The target is a transcriptional regulator with this sequence: MTDVSLEYVRKHQKAPMTHPLFDFDLKRVSRTHYITGKAAINFPHAGSTTGGWHFLSYFDRDSGIAKVSLAGIHYPDTTDFFGDAGVIDVTDELAMRGWSEDGKRLFMADHCRAAADMVMKWVLSDSKHCNVEVADWFPSSETKQRLLEILNSGRRKLLAFDKLQKMEAWLSSQ

The starting design is a 63-residue minibinder: NERLIRAGLAVVEKLREVGEIDDDEAADYVEALENYNPTEKQLRVLLAMLQEEYAHYLARKAR

This is the structural model for those sequences.
Amino acid sequence: MTDVSLEYVRKHQKAPMTHPLFDFDLKRVSRTHYITGKAAINFPHAGSTTGGWHFLSYFDRDSGIAKVSLAGIHYPDTTDFFGDAGVIDVTDELAMRGWSEDGKRLFMADHCRAAADMVMKWVLSDSKHCNVEVADWFPSSETKQRLLEILNSGRRKLLAFDKLQKMEAWLSSQ
Amino acid sequence: NERLIRAGLAVVEKLREVGEIDDDEAADYVEALENYNPTEKQLRVLLAMLQEEYAHYLARKAR
Repeated sequence: MTDVSLEYVRKHQKAPMTHPLFDFDLKRVSRTHYITGKAAINFPHAGSTTGGWHFLSYFDRDSGIAKVSLAGIHYPDTTDFFGDAGVIDVTDELAMRGWSEDGKRLFMADHCRAAADMVMKWVLSDSKHCNVEVADWFPSSETKQRLLEILNSGRRKLLAFDKLQKMEAWLSSQ
Repeated sequence: NERLIRAGLAVVEKLREVGEIDDDEAADYVEALENYNPTEKQLRVLLAMLQEEYAHYLARKAR
């Protein structure tokens, strides 16, 4: 069974009366369904930066809007490509911002893993445009190298999916 | 609020056309703007999110 099949079933079940942008459900967050994508790349970890692009309202408690994407649900499950690289426990960091779920540990991709997951969603799609900009998002050589190490760890699996050339071409353009 | 909603929908379509957001993201924005009667505060947050996406696109194209 593929991630697309699971995502299709979830979209076509009797939907709750809520909207994904208006209802952030921490109960769905886990080590295997960690927060990733744009929410994770824009999360302001203490002492850390991804360069200049952070959305201002991703975790806006006052409006109730949280744009949350979960691995294996809204993004492909990249565990077979990257293992658990960069999947970190953010329970305390989210609690400091008013987001907590009693008795539950919360997980998120760090900035490098989040970017790698965004690249993989694009690579595995039919879209021609990847919106990840390595030089802008990762100005330090240390974080850029870390991103490249994560992406490189998925090369064997991408070859098996006949998608390695798509990723290599994108990397060449960065 | 109708003018702002229409403006937001136009930005969503542009972002989808140029690939800055994918079809799932675009569908979420469209549903929020058209069907969930966002409050003025929620609408401003949605528009701010769309403006940030569009600014990222413009910066990428300026390279």

All structures and effects on binding described here are computed rather than measured.

The first candidate is D22G+E25Y+Q42L. In terms of binding the target, it is predicted to be far inferior to the starting design, our initial incumbent. Binder Asp22 and Glu25 originally form salt bridges, the former with target Lys121 and the latter with target Lys38 and Lys67, while binder Gln42 hydrogen-bonds to the backbone of target Ser63. The new side chains cannot make these bonds, which may explain why no reliable complex emerges.

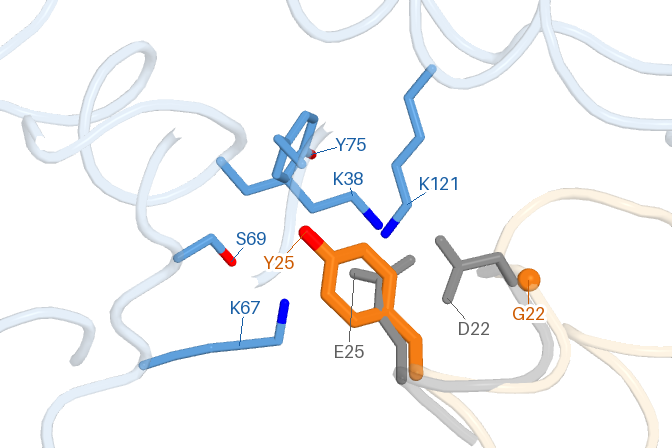
E25Y and D22G are overlaid on the incumbent's pose near target Lys38, Lys67 and Lys121, with old side chains gray, new ones orange and target residues blue. Throughout, dashed lines are the polar contacts of just the one model drawn; only those that persist from model to model count as bonds in the text.

Binding after E20R+D28P+E52D is predicted to be much worse than the incumbent's. In the binder's second helix, Asp28 rests against target Pro20 and makes a backbone hydrogen bond to target His19. Proline could distort that helix, although the candidate's placement is too uncertain to separate this from the charge reversal at binder position 20 or the shortening at 52.

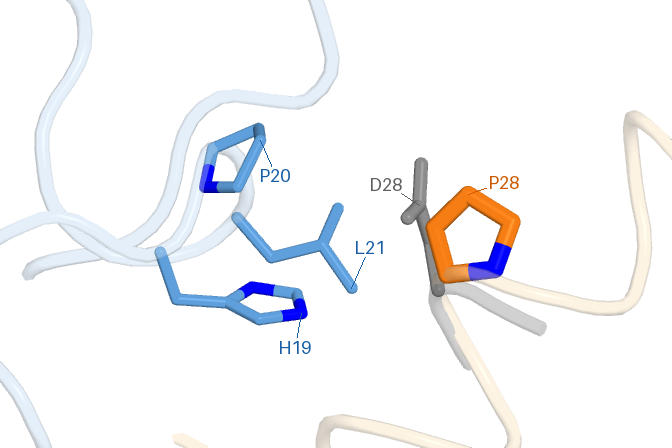
D28P is shown beside target His19, Pro20 and Leu21.

If E25P+Q42R+L46V is made, binding is expected to be far poorer. Proline again enters the second helix, now removing the acid that pairs with target Lys38 and Lys67. In the third helix, binder Gln42 and Leu46 both lie against target Ile65, and their replacements may fit it badly. The new contacts cannot be assigned with confidence.

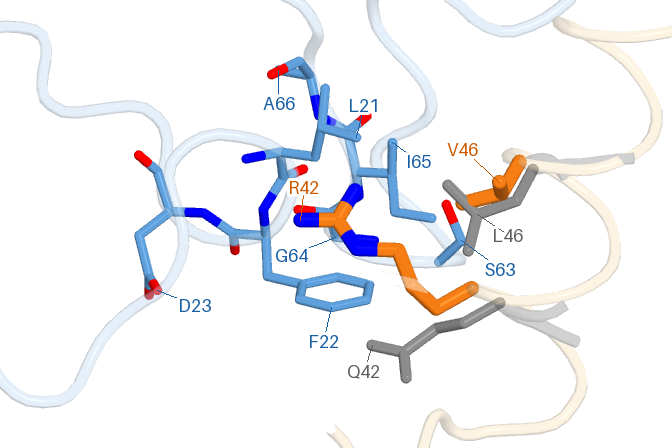
Q42R and L46V are overlaid on the incumbent's pose near target Phe22, Ser63 and Ile65.

On this prediction, Y36K+E52Q would make binding much stronger. In the binder's loop, Tyr36 lies against target His19 and Phe22; its lysine replacement makes a backbone hydrogen bond to that histidine and leans on target Leu21. In the third helix, binder Gln52 exchanges the glutamate's contact with target Leu56 for one with target Phe55 and a hydrogen bond to target Asn42. A neutral amide may suit this aromatic neighborhood better than an acid, but the whole binder shifts, and neither change can be credited alone. This candidate becomes the incumbent.

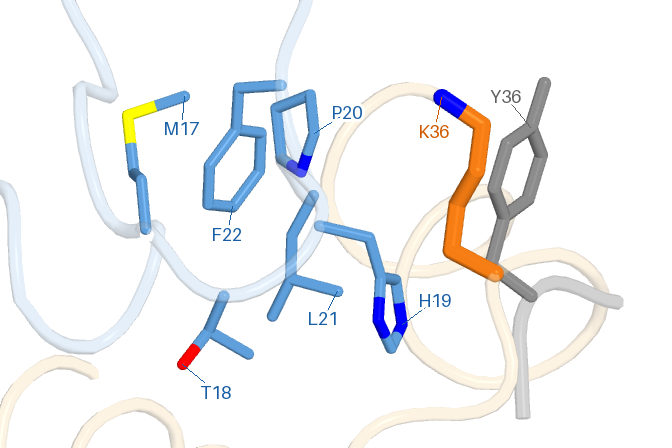
Y36K is shown with target His19, Leu21 and Phe22.

As a partner for the target, the A32T+Q52E candidate is computed to be far inferior to the incumbent. In the second helix, binder Thr32 keeps alanine's contact with target Phe22 and adds a hydrogen bond to the backbone of target Leu21. However, binder Lys36 loses its hold on that same target loop, perhaps through crowding, and binder Glu52 lacks the bond to target Asn42.

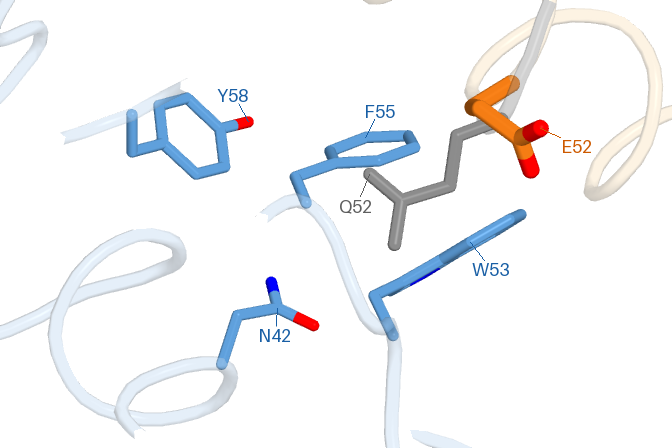
Q52E is shown with target Asn42, Trp53, Phe55 and Tyr58.

Modelled binding after L9I+N37D+Q52E is worse than the incumbent's. Binder position 9 makes no lasting contact with either side chain. The binder shifts, its residue 37 loses a backbone hydrogen bond to target His19, and its Glu52 leaves target Asn42 and Phe55, only grazing target Trp53 and Tyr58.

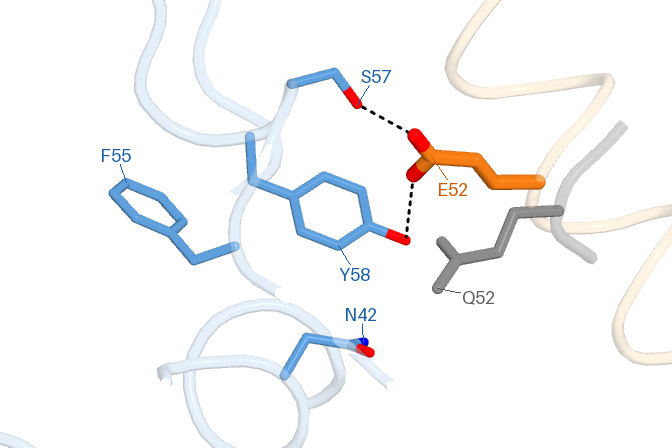
Q52E is shown among target Asn42, Phe55, Ser57 and Tyr58.

If L46D+M49Q is made, predicted binding is far poorer. Binder Leu46 sits among target Leu21, Phe22 and Ile65, and the neighbors of binder Met49 include target Tyr58 and Ile65. Burying polar groups, especially a charge, against this largely hydrophobic surface probably costs too much in lost hydration. No dependable bound arrangement is found.

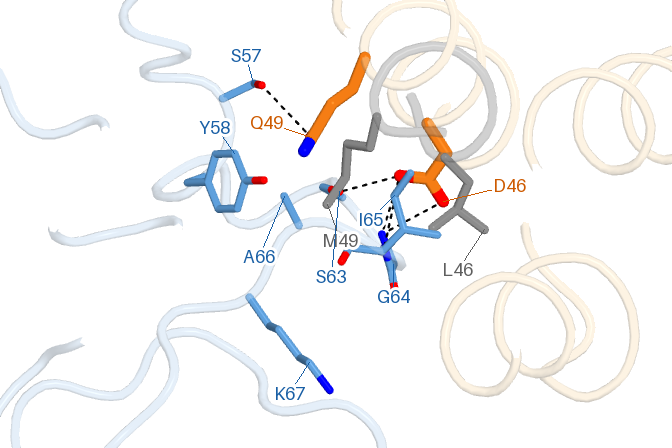
M49Q and L46D are shown near target Tyr58, Ile65 and Lys67.

By this calculation, K36R+Q52E+A62G would weaken binding. Binder Arg36 still touches target Leu21 but loses the backbone bond to target His19, and binder position 62 has no stable contact either way. Binder Glu52 again lacks the bond to target Asn42. Its recurrence in weaker candidates suggests that glutamine is preferred, though this change is never made alone.

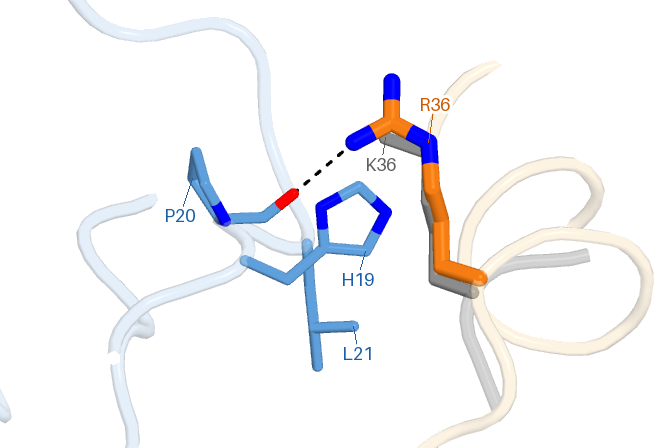
K36R is shown beside target His19, Pro20 and Leu21.

In terms of predicted binding, E25Q+H56Y+R63H makes the binder far inferior to the incumbent. Binder Tyr56 stays against target Trp53 and adds hydrogen bonds to target Asp136 and Trp137. Yet the changes at binder positions 25 and 63 remove salt bridges to target Lys38 and Glu133, respectively, and binder Leu46 parts from target Phe22 and Ile65. These losses seem to outweigh the new bonds.

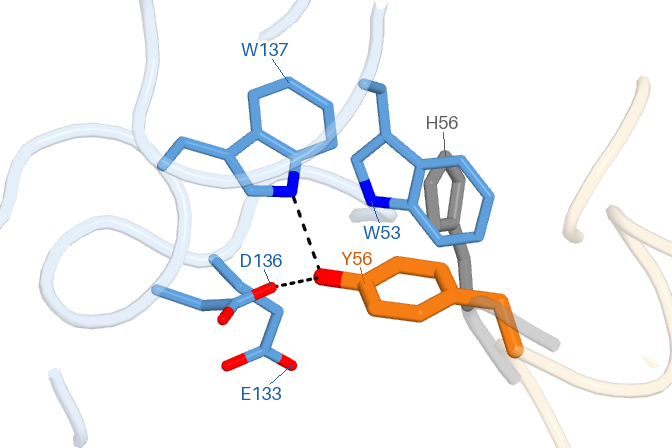
H56Y is shown with target Trp53, Asp136 and Trp137.

Binding after E20Q+Y29I+N35E is expected to be much better than the incumbent's. In the second helix, binder Ile29 keeps tyrosine's contact with target Phe22 but leaves target Lys67, which now forms a salt bridge with binder Asp28. The smaller side chain may make room for that pairing. Binder Lys41 also pairs with target Asp62, and binder Val45 meets target Phe55. The other changes offer no evident explanation: binder Gln20 loses backbone bonds to target Lys38 and Asn131, and binder position 35 still has no persistent contact. All three changes pass together into the new incumbent.

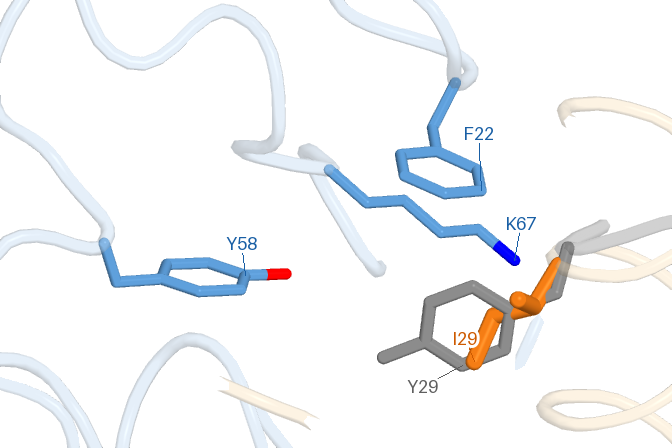
Y29I is shown with target Phe22, Tyr58 and Lys67.

If I21F+A32P+R60M is made, binding is predicted to be far poorer. Binder Phe21 gains a contact with target Lys38, but binder Met60, though still against target Glu133, cannot reproduce arginine's salt bridge. Binder Pro32 touches target Leu21 and Phe22 yet may strain its own helix, and binder Lys36 loses its bond to target His19.

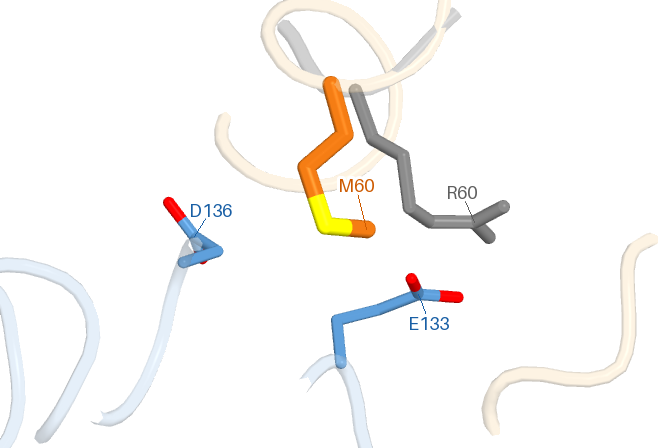
R60M is shown beside target Glu133 and Asp136.

On this prediction, D28I+A32G would make binding much weaker. Binder Ile28 touches target Phe22 and Lys67 but has no charge to pair with the lysine. Binder Gly32, lacking alanine's methyl group, only brushes target Phe22, and binder Ile29 loses that ring too. Glycine's flexibility may also loosen the helix.

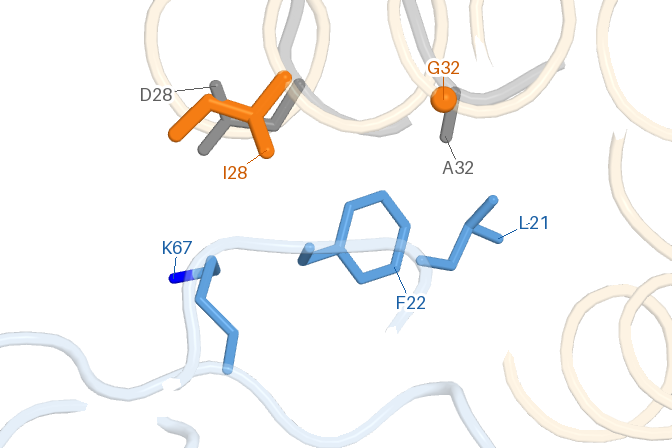
D28I and A32G are shown with target Leu21, Phe22 and Lys67.

For binding the target, Q42A+R63E is expected to leave the binder far inferior to the incumbent. Binder Gln42 nestles against target Thr18 and Leu21 and hydrogen-bonds to the backbone of target His19, a reach alanine cannot match. At the binder's terminus, Arg63 pairs with target Asp136, which glutamate would tend to repel. Either loss could explain why the candidate cannot be placed reliably.

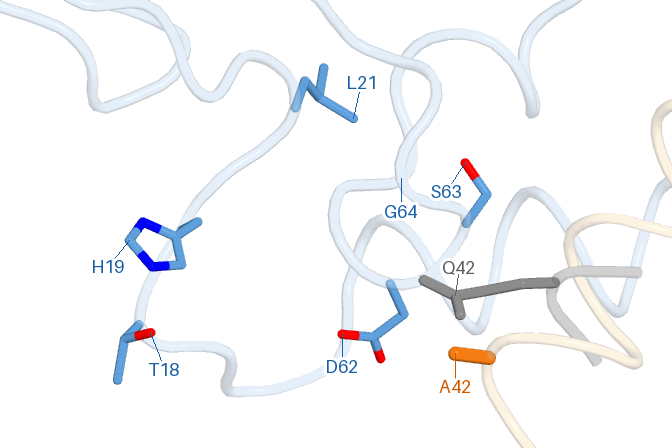
Q42A is shown near target Thr18, His19 and Leu21.

Computed binding after D28E+L46F is much worse than the incumbent's. Binder Glu28 preserves the salt bridge to target Lys67, while binder Phe46 keeps target Phe22 and reaches target Ile65, which binder Val45 loses. The larger side chains may fit less well, but the contacts do not explain so large a decline.

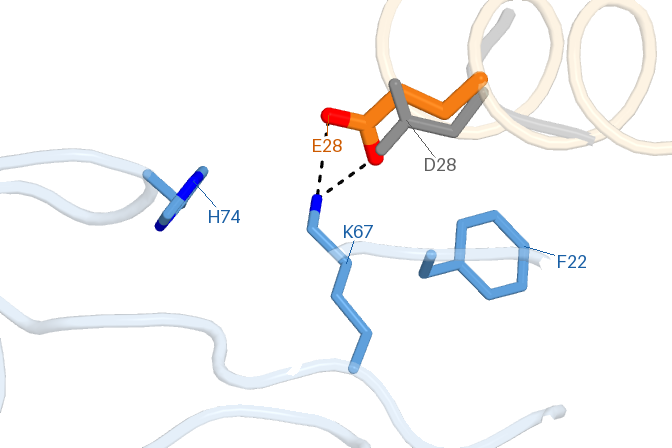
D28E is shown with target Phe22, Lys67 and His74.

If V18A+E25R+I29L is made, binding is expected to be far poorer. Binder Val18 is peripheral, but arginine replaces the acid paired with target Lys38, and leucine reshapes the contact with target Phe22. Charge repulsion is a plausible cause, although there is no trustworthy complex in which to check it.

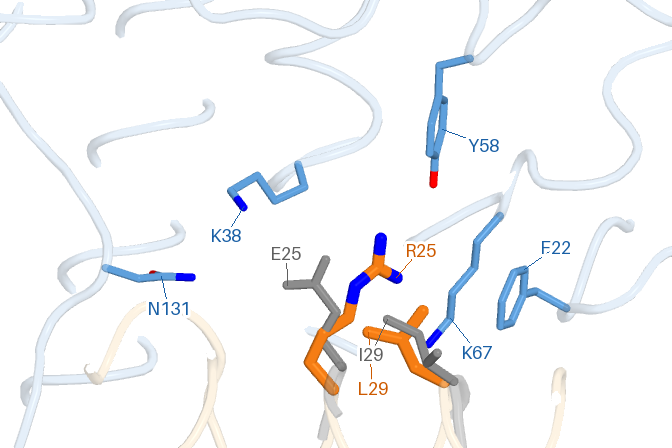
E25R and I29L are overlaid on the incumbent's pose near target Phe22, Lys38 and Lys67.

As modelled, E17Y+H56E would make binding weaker. Binder position 17 only skims target His129 before and after, and binder Glu56 remains against target Trp53. An acid may suit that ring less well than histidine does; one helical turn away, binder Gln52 also loses a hydrogen bond to the backbone of target His54.

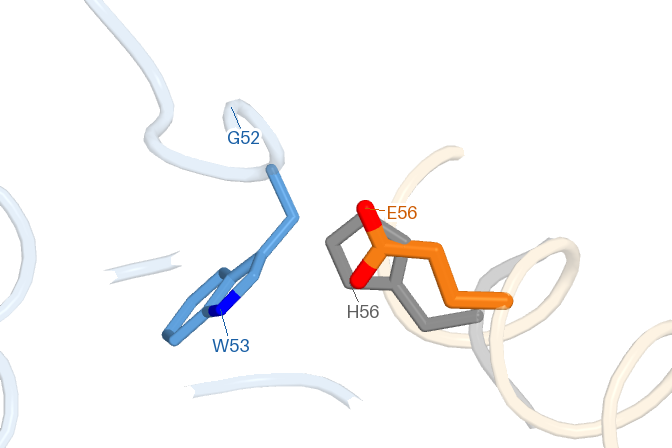
H56E is shown beside target Gly52 and Trp53.

In terms of binding, D22Y+K36Q+M49F is predicted to make the binder far inferior to the incumbent. Binder Tyr22 gains hydrogen bonds to target Met118 and Asn131 but gives up the salt bridge to target Lys121. Binder Gln36 loses the bonds to target His19 and Leu21, and binder Phe49 lacks methionine's contact with target Ile65. The added contacts apparently do not compensate.

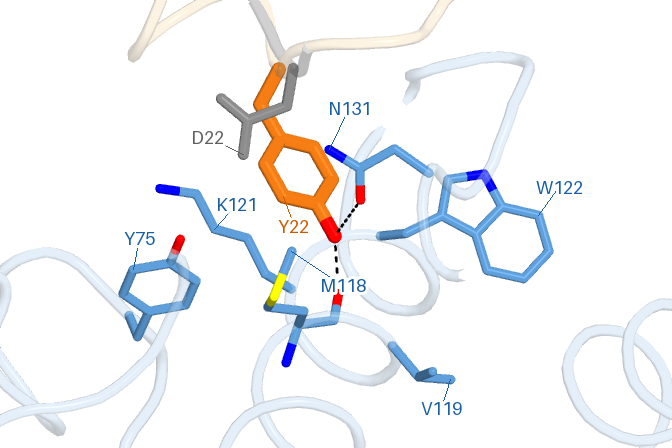
D22Y is shown with target Met118, Lys121, Trp122 and Asn131.

Predicted binding after K36R+K41F is roughly on par with the incumbent's. Binder Arg36 keeps the backbone bond to target His19 and hydrogen-bonds to the target backbone at Pro20 instead of Leu21. Binder Phe41 trades a salt bridge with target Asp62 for packing against target Asp62 and Ser63. The exchanges appear to balance, and the incumbent is retained.

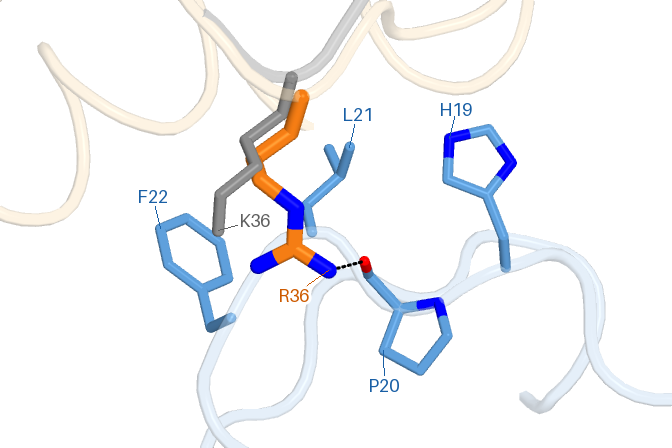
K36R is shown with target His19, Pro20, Leu21 and Phe22.

The best design overall, predicted to bind far better than the start, carries E20Q+Y29I+N35E+Y36K+E52Q: NERLIRAGLAVVEKLREVGQIDDDEAADIVEALEEKNPTEKQLRVLLAMLQQEYAHYLARKAR

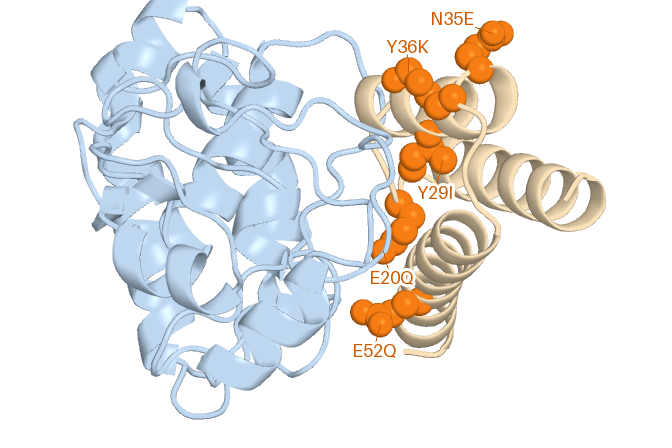
The final complex is shown with the target pale blue, the binder pale orange and side chains that differ from the start as orange spheres.

For this target, the predictions favor a hydrophobic center of moderately sized side chains, with binder Ile29, Ala32 and Leu46 around target Phe22, and binder Val45 and Met49 against target Phe55 and Ile65. Polar residues secure the target's loops: lysine, or perhaps arginine, at binder position 36 and glutamine at 42 bond to target His19, while glutamine at binder position 52 bonds to target His54, close to where binder His56 meets target Trp53. Complementary charges surround this center, with binder Asp22, Glu25 and Asp28 facing target Lys121, Lys38 and Lys67, and binder Arg60 and Arg63 facing target Glu133 and Asp136.

Because every candidate combines changes, each positional preference is an inference. Taken together, the predictions disfavor proline or glycine in the binder's second helix, polar groups in the hydrophobic center, acids at binder positions 52 and 56, and the loss or reversal of those surrounding charges, even when new contacts appear in exchange.